User: The target is a desulfoferrodoxin homolog from Methanothermobacter thermautotrophicus.

Target sequence (residues unprefixed): MTETNQIFRCNVCGNIVEVLNPGAGQLVCCNQPMELLVARRTDVGPEKHVPVVEETGTGIRVKVGEVPHPMEENHHIQWIEVIAGDMVYRKDLNPGDNPEAEFPVEMASDFMVRIYCNIHGLWY

Starting antibody Fv (chains H: and L:, each numbered sequentially): VH: QVQLQESGAGLVKPSETLSLTCGVAGGSRVNYVSSWIRQPPGKGLEWIGEILGSFMATYNPSLKSRVTISVDTSKSQFSLKLSSVTAADTAVYYCARDGYTKGGSPYLDYWGQGTLVTVSS VL: DIQMTQSPSILSASVGDRVTITCRASQSVYKYLAWYQQKPGKAPTLVIYDASKLGSGVPSRFSGTESGTEFTLTISSLQPDDFATYYCQQLFEPPYTFGQGTKLEIK

Predicted structure:
């Protein structure tokens, strides 16, 4: 059984999907169950993945992380996602970008932020 | 600021489902984690599980097959269901919520007062 | 699962004493450890987070330190309000386990 906004990954081909409509079935890719990604919240070492949120005049800025994460071709933050009520915002990032994005979301509202590192996975 | 209050039936029959709701008052905040913890009378604390926002639940493996945590964002509530209860599930049940303002660490700054649930026939 | 072992289980002390409670993790939890105080019939309250940082409104006589996988909670001059049960909790990886508790009693 799936839930809306869960992220699954195929460990064979690397396909990543986000659930838009939850269902009772099992997600399968490459003849095996897809892995439900579980976001981590505890940074260790010098690379920081846990997102930091700042208020701006027009919304929020999400930075990854407490110190900027590397943004190299083989190791970078692929996207930043903000889930706020009935809206889901995603900013796709490329190598060389700053690991941050701004979103039109009020700091005082109820929202969730998560990011995906192509090497180290999903973070909250 | 944030205030938590547990509610639900205080007596549950063996083999039935324990069901509790935690009402949350005050502050909406980024990436909060909502947790359930229990304490059998005279015993220590046991982490039951947590839910990140409204959809990312993680459970204690010892309870995983029997436990569900969910959120009703429209009512500012989160809930616990524990199925197939026995006398061993008699405990004070606490809801708790992290502060997140300390860089994402899930330490629990806000606790409800606790509610005793007795499993008895 | 990461096991948290507290010692002692019961500690008897007098007002004014310096007391130390320890908590040992079965593997590294880095700084991700909290200490809670619980009085009878009440919910736990946060004392220390991130191994060494004081919770909001917590008196400065409380302190926490870490060395490897061993964590200590110290009360430098015990006050009547400090007689309670103390729990550590690791917050590094789920399940976020607690120690079994240390009851601090009046001598």
């Amino acid at each position: 059984m799936t839930e809306t906004n869960q992220i699954f990954r195929c460990n064979v081909c690397g396909n990543i999907v986000e659930v838009l409509n939850p269902g009772a079935g099992q997600l399968v890719c490459c003849n095996q169950p897809m892995e439900l990604l579980v976001a981590r919240r505890t940074d260790v070492g010098p690379e920081k993945h846990v997102p930091v949120v700042e208020e701006t005049g027009t919304g929020i800025r999400v930075k990854v992380g407490e110190v900027p994460h590397p943004m190299e071709e083989n190791h970078h933050i692929q996207w930043i996602e903000v889930i706020a009520g009935d809206m889901v915002y995603r900013k796709d990032l490329n190598p060389g970008d700053n690991p941050e994005a701004e979103f039109p979301v009020e700091m005082a509202s109820d929202f969730m932020v998560r990011i995906y590192c192509n090497i180290h996975g999903l973070w909250y | 600021q944030v205030q938590l209050q547990e509610s639900g039936a205080g007596l549950v029959k063996p083999s039935e489902t324990l069901s509790l709701t935690c009402g949350v008052a005050g502050g909406s905040r980024v990436n909060y984690v909502s947790s359930w913890i229990r304490q059998p009378p005279g015993k220590g604390l046991e982490w039951i599980g947590e839910i990140l926002g409204s959809f990312m639940a993680t459970y204690n493996p010892s309870l995983k097959s029997r436990v569900t945590i969910s959120v009703d964002t429209s009512k500012s509530q989160f809930s616990l269901k524990l199925s197939s209860v026995t006398a061993a599930d008699t405990a004070v049940y606490y809801c708790a919520r992290d502060g997140y303002t300390k860089g994402g660490s899930p330490y629990l700054d806000y606790w409800g007062q606790g509610t005793l649930v007795t499993v008895s026939s | 699962d990461i096991q948290m072992t507290q010692s002692p289980s019961i500690l008897s002390a007098s007002v004014g004493d310096r007391v130390t409670i320890t908590c040992r993790a079965s593997q590294s939890v880095y700084k991700y450890l909290a200490w809670y105080q619980q009085k009878p019939g009440k919910a736990p309250t946060l004392v220390i987070y991130d191994a060494s940082k004081l919770g909001s409104g917590v008196p400065s006589r409380f302190s926490g330190t870490e060395s490897g996988t061993e964590f200590t909670l110290t009360i430098s001059s015990l006050q009547p309000d400090d007689f309670a049960t103390y729990y550590c909790q690791q917050l590094f990886e789920p399940p976020y386990t607690f120690g079994q508790g240390t009851k601090l009693e009046i001598k």

Advisor: All structures and outcomes here are computed predictions, untested by experiment.

User: What does H:M56V+H:G104L do?

Advisor: Predicted binding is about the same, so the start remains the working design. H:L104 packs against V50 and V52, while position 56 trades V38 for M112. The pose shifts and L:F92 stops packing on T42, perhaps offsetting the added hydrophobic contact.

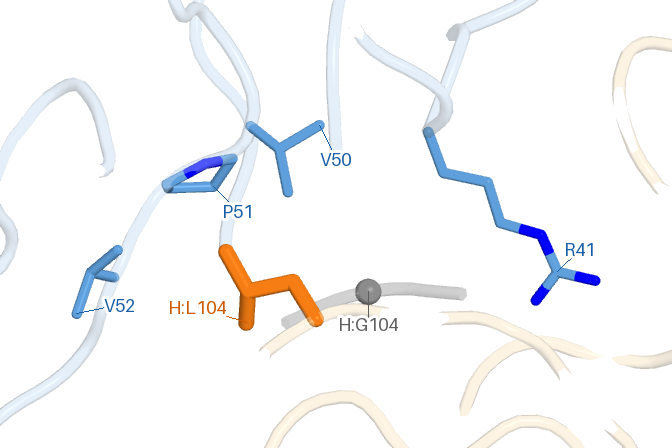
H:G104L near R41, V50, P51 and V52, with the old side chain gray, the new one orange and target residues blue. In every panel, a dashed line is a polar contact in that particular model; the text follows the consensus of the predictions, so the two can differ.

User: And H:N31L+H:M56I?

Advisor: This pair is predicted to bind more weakly and is dropped. H:N31 hydrogen-bonds to the V113 backbone; leucine's side chain cannot, and rests on F111 instead. That plausibly hurts, although position 56 also moves to N5 and M112 as the pose shifts.

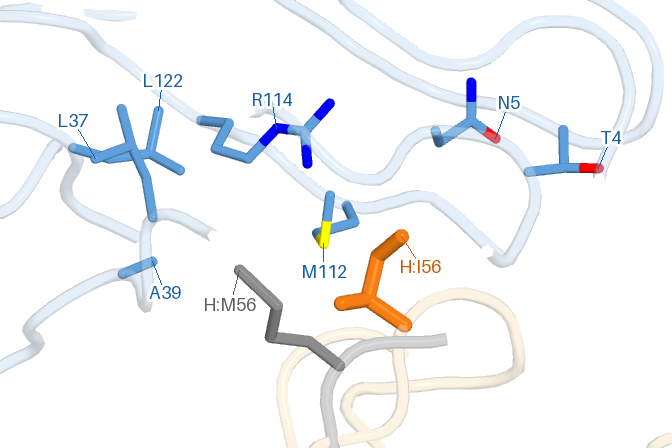
H:M56I among N5, L37, M112 and R114.

User: What about H:Y32P+H:S54D?

Advisor: The calculation favors it, and it becomes the working design. Neither old residue has a steady contact; afterward, H:P32 only grazes F111 and H:D54 still has none. Proline may stiffen CDR-H1, but the contacts do not explain the gain.

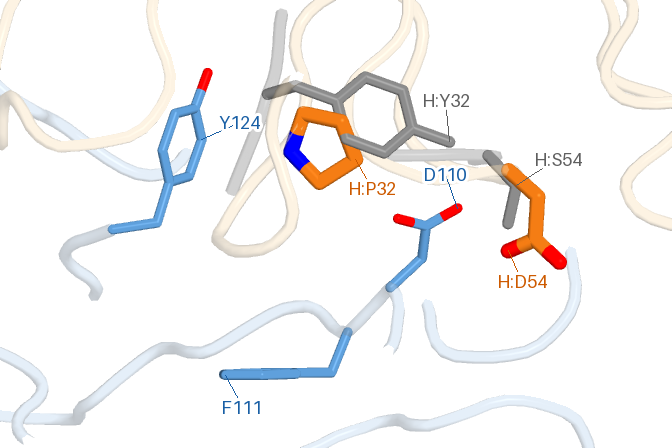
H:Y32P+H:S54D with D110, F111 and Y124.

User: How does H:L52W+L:L91H fare?

Advisor: Predicted binding holds level, and neither mutation is kept. Tryptophan retains leucine's contacts with M112 and Y124 and also reaches R114, while either residue at L:91 just brushes T42. R41 switches its salt bridge from H:E50 to H:D98, suggesting an exchange without net benefit.

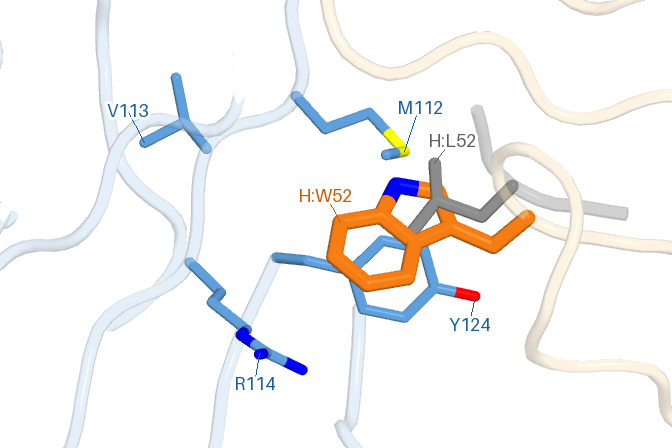
H:L52W beside M112, V113, R114 and Y124.

User: What happens with H:N31H+H:P106Y?

Advisor: It is predicted to bind worse and is set aside. Histidine loses asparagine's hydrogen bonds to the F111 and V113 backbones. H:Y106 keeps the R41 contact and adds packing and a hydrogen bond with Y124, apparently too little to compensate.

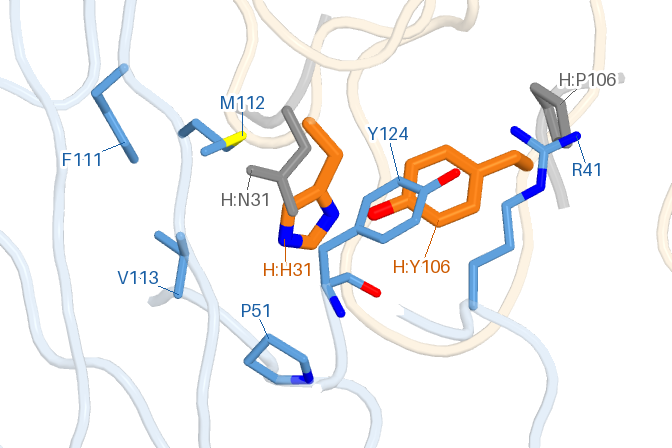
H:N31H+H:P106Y with R41, F111, V113 and Y124.

User: And H:F55G+H:Y100G?

Advisor: The calculation sees little difference, so the working design stays. Removing the H:F55 ring gives up packing against N5, I83, M112 and R114, while position 100 has no steady contact either way. The ring may be dispensable, or new H:S28 hydrogen bonds to the M107 and S109 backbones may cover its loss.

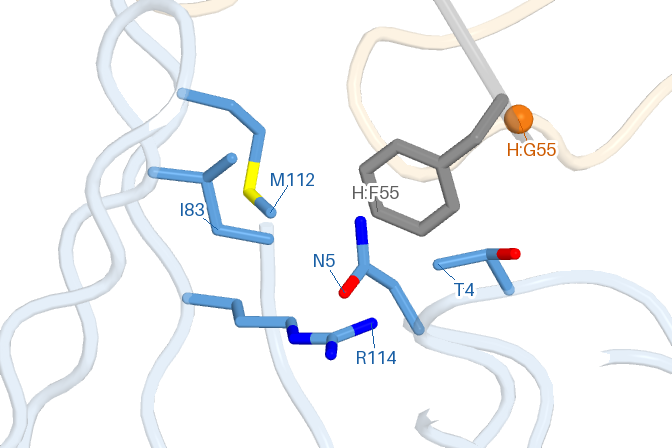
H:F55G near N5, I83, M112 and R114.

User: What does H:S28N+H:S105E give?

Advisor: Essentially unchanged predicted binding, so it is not adopted. Where serine only skims D110, H:N28 lies against A108, S109 and D110 and hydrogen-bonds to the A108 backbone. Position 105 loses its faint contact with R41 and T42, and the new negative charge finds no steady target partner.

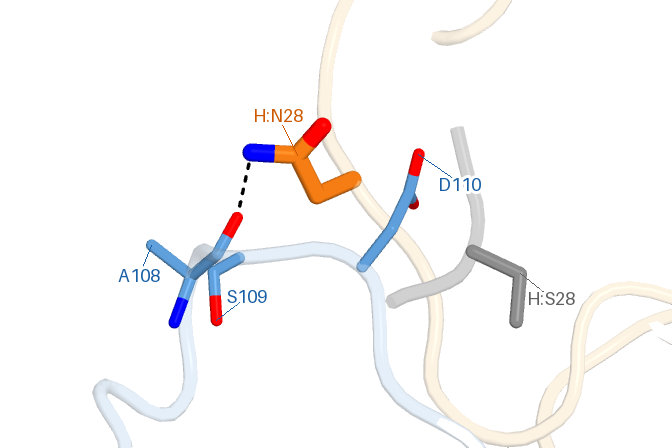
H:S28N by A108, S109 and D110, with the old binder overlaid on the new pose.

User: How about H:N31L+H:G103Y?

Advisor: It is strongly disfavored by the calculation and discarded. Beforehand, H:N31 bonds to the F111 and V113 backbones and H:G103 grazes V50. The mutant cannot be placed reliably, so its contacts are unknown. Losing the amide again is a likely cause, and the bulky tyrosine may contribute.

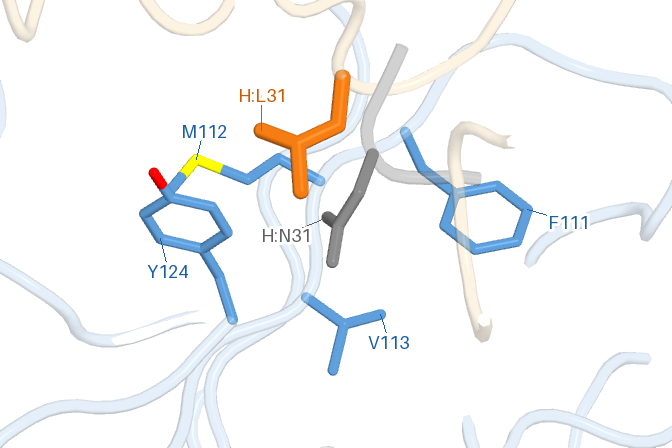
H:N31L with F111, M112, V113 and Y124.

User: And H:G99P+H:P106Q?

Advisor: This version is predicted to bind more tightly and becomes the working design. Glutamine keeps proline's packing on R41 and adds a hydrogen bond, its amide oxygen being a natural acceptor for arginine. Position 99 has no steady contact before or after, though proline may shape CDR-H3. The H:P32 backbone also gains a bond to Y124. Neither mutation can be credited alone.

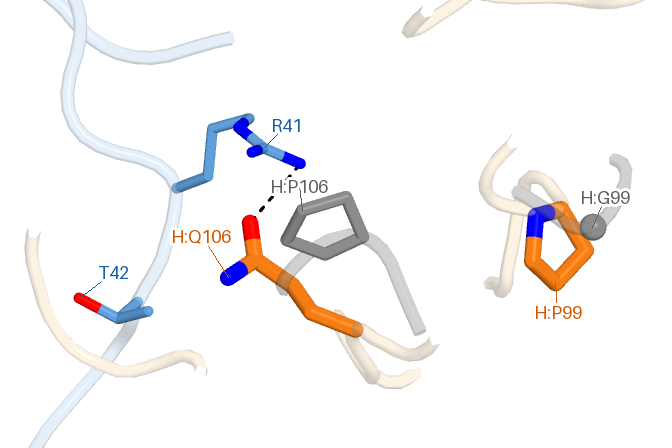
H:G99P+H:P106Q with R41 and T42, the old binder overlaid on the new pose.

User: What comes of H:F55G+H:Q106A?

Advisor: The pair is predicted to bind more weakly and is dropped. Alanine loses both the packing and the hydrogen bond with R41, and glycine swaps the ring's contacts for a light touch on E3. Since H:F55G is tolerated in an earlier trial, H:Q106A is the likelier cause, though the backgrounds differ.

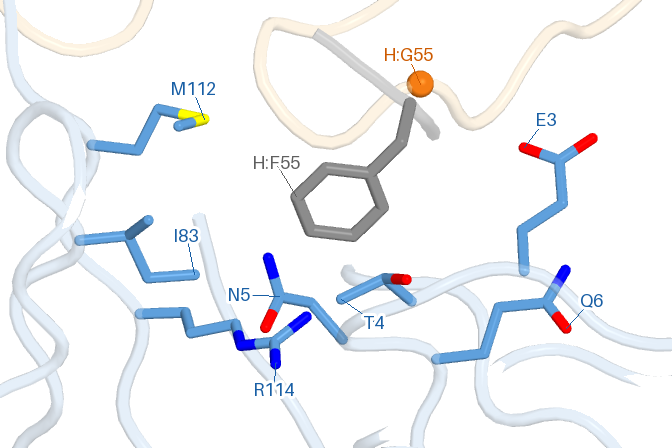
H:F55G with E3, N5, I83, M112 and R114.

User: What about H:M56V+H:T101S?

Advisor: It is predicted to bind better, and both mutations join the working design. Position 56 leaves Y124 for L36 and V38, aliphatic partners suited to a compact valine. Position 101 has no steady contact either way. Elsewhere, H:D54 gains a salt bridge with R114, and H:R29 pairs backbones with F111. H:M56V brings no gain in its earlier pairing, so any benefit seems to depend on context.

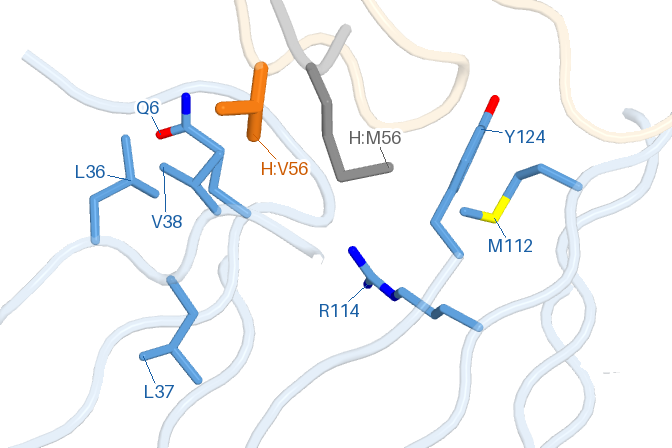
H:M56V among L36, V38, R114 and Y124.

User: How does H:G53L+H:D109E do?

Advisor: It is predicted to bind far worse, so the working design stands. The H:G53 backbone hydrogen-bonds to Y124, whereas leucine sits against F111 and M112. The H:R29 bond to F111 and the H:P32 bond to Y124 vanish too. Position 109 has no steady target contact in either form, so crowding at 53 is the more plausible explanation.

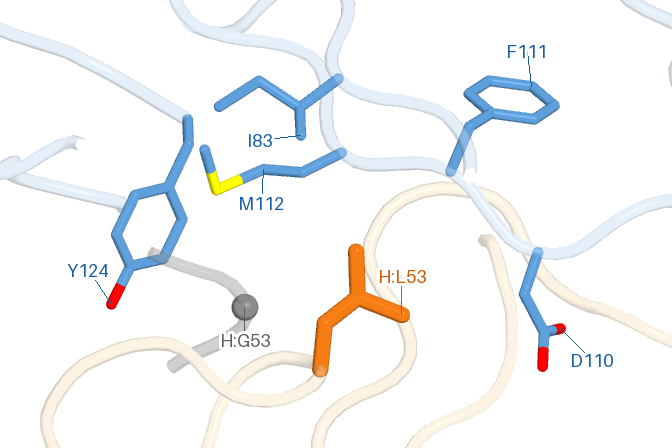
H:G53L near F111, M112 and Y124.

User: And H:L52Y+L:Y32H?

Advisor: The calculation heavily disfavors it, and it is rejected. H:Y52 keeps leucine's Y124 contact, adds M112 and hydrogen-bonds to the V113 backbone, but the pose shifts and H:R29 and H:N31 lose their backbone pairing with F111. L:H32 retains the bond to D43 but no longer packs against it. Tryptophan is tolerated at H:52 earlier, so bulk alone seems an unlikely cause; the hydroxyl or the light-chain mutation could be responsible.

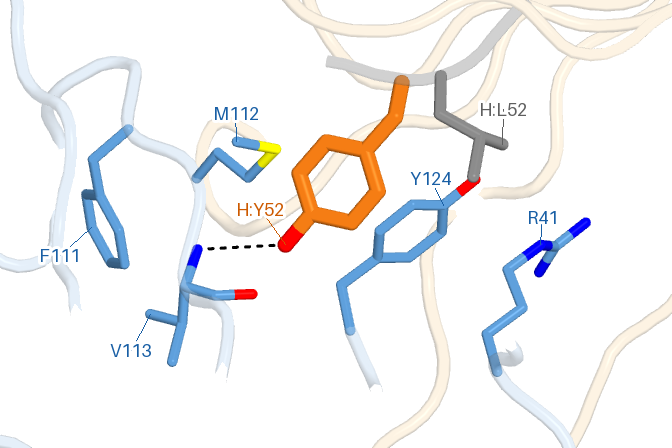
H:L52Y with F111, M112, V113 and Y124.

User: What does H:S28K+H:G103P do?

Advisor: Predicted binding barely moves, and the pair is not kept. Lysine still touches A108 but loses serine's hydrogen bond there and its S109 contact. Position 103 merely exchanges a glancing contact with E66 for similar ones with P51 and V52.

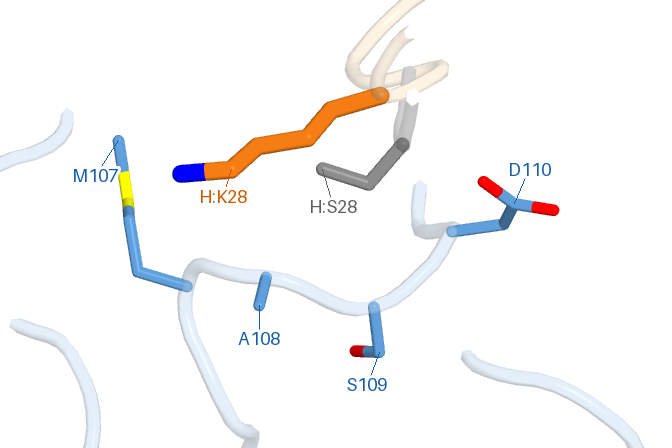
H:S28K beside M107, A108, S109 and D110.

User: Which design is best overall?

Advisor: The one carrying H:Y32P+H:S54D+H:M56V+H:G99P+H:T101S+H:P106Q. It is predicted to bind far better than the start, with a confidently modelled interface.

Its sequence: VH: QVQLQESGAGLVKPSETLSLTCGVAGGSRVNPVSSWIRQPPGKGLEWIGEILGDFVATYNPSLKSRVTISVDTSKSQFSLKLSSVTAADTAVYYCARDPYSKGGSQYLDYWGQGTLVTVSS VL: DIQMTQSPSILSASVGDRVTITCRASQSVYKYLAWYQQKPGKAPTLVIYDASKLGSGVPSRFSGTESGTEFTLTISSLQPDDFATYYCQQLFEPPYTFGQGTKLEIK

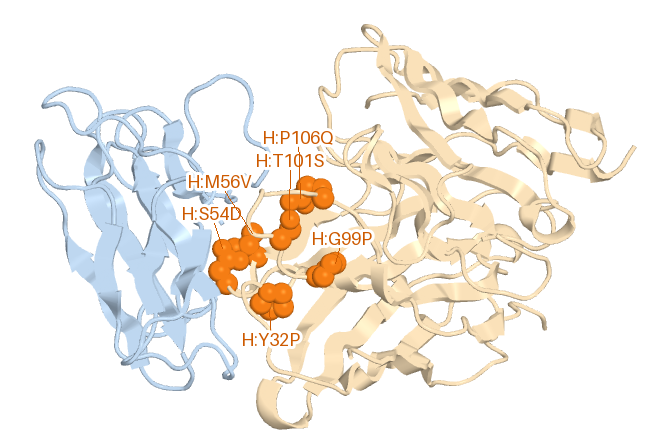
The final complex, with the target pale blue, the binder pale orange and the mutated side chains as orange spheres.

User: What does this target want from a binder?

Advisor: The predictions favor hydrogen bonds to the backbone at F111 and V113, supplied by asparagine at H:31 and the H:R29 main chain. Around Y124 they favor proline at H:32, leucine at H:52 and glycine at H:53. The arginines take polar partners: H:Q106 and H:E50 for R41, and H:D54 for R114. A small hydrophobic residue at H:56 fits L36 and V38, while the aromatics L:Y30, L:Y32 and L:F92 cover T42 to V44.

Because the mutations come in pairs, these preferences are inferences. They argue against replacing H:N31, enlarging H:G53, trimming H:Q106 to alanine or combining H:L52Y with L:Y32H. Above all, the predictions disfavor new packing that comes at the cost of the backbone hydrogen bonds.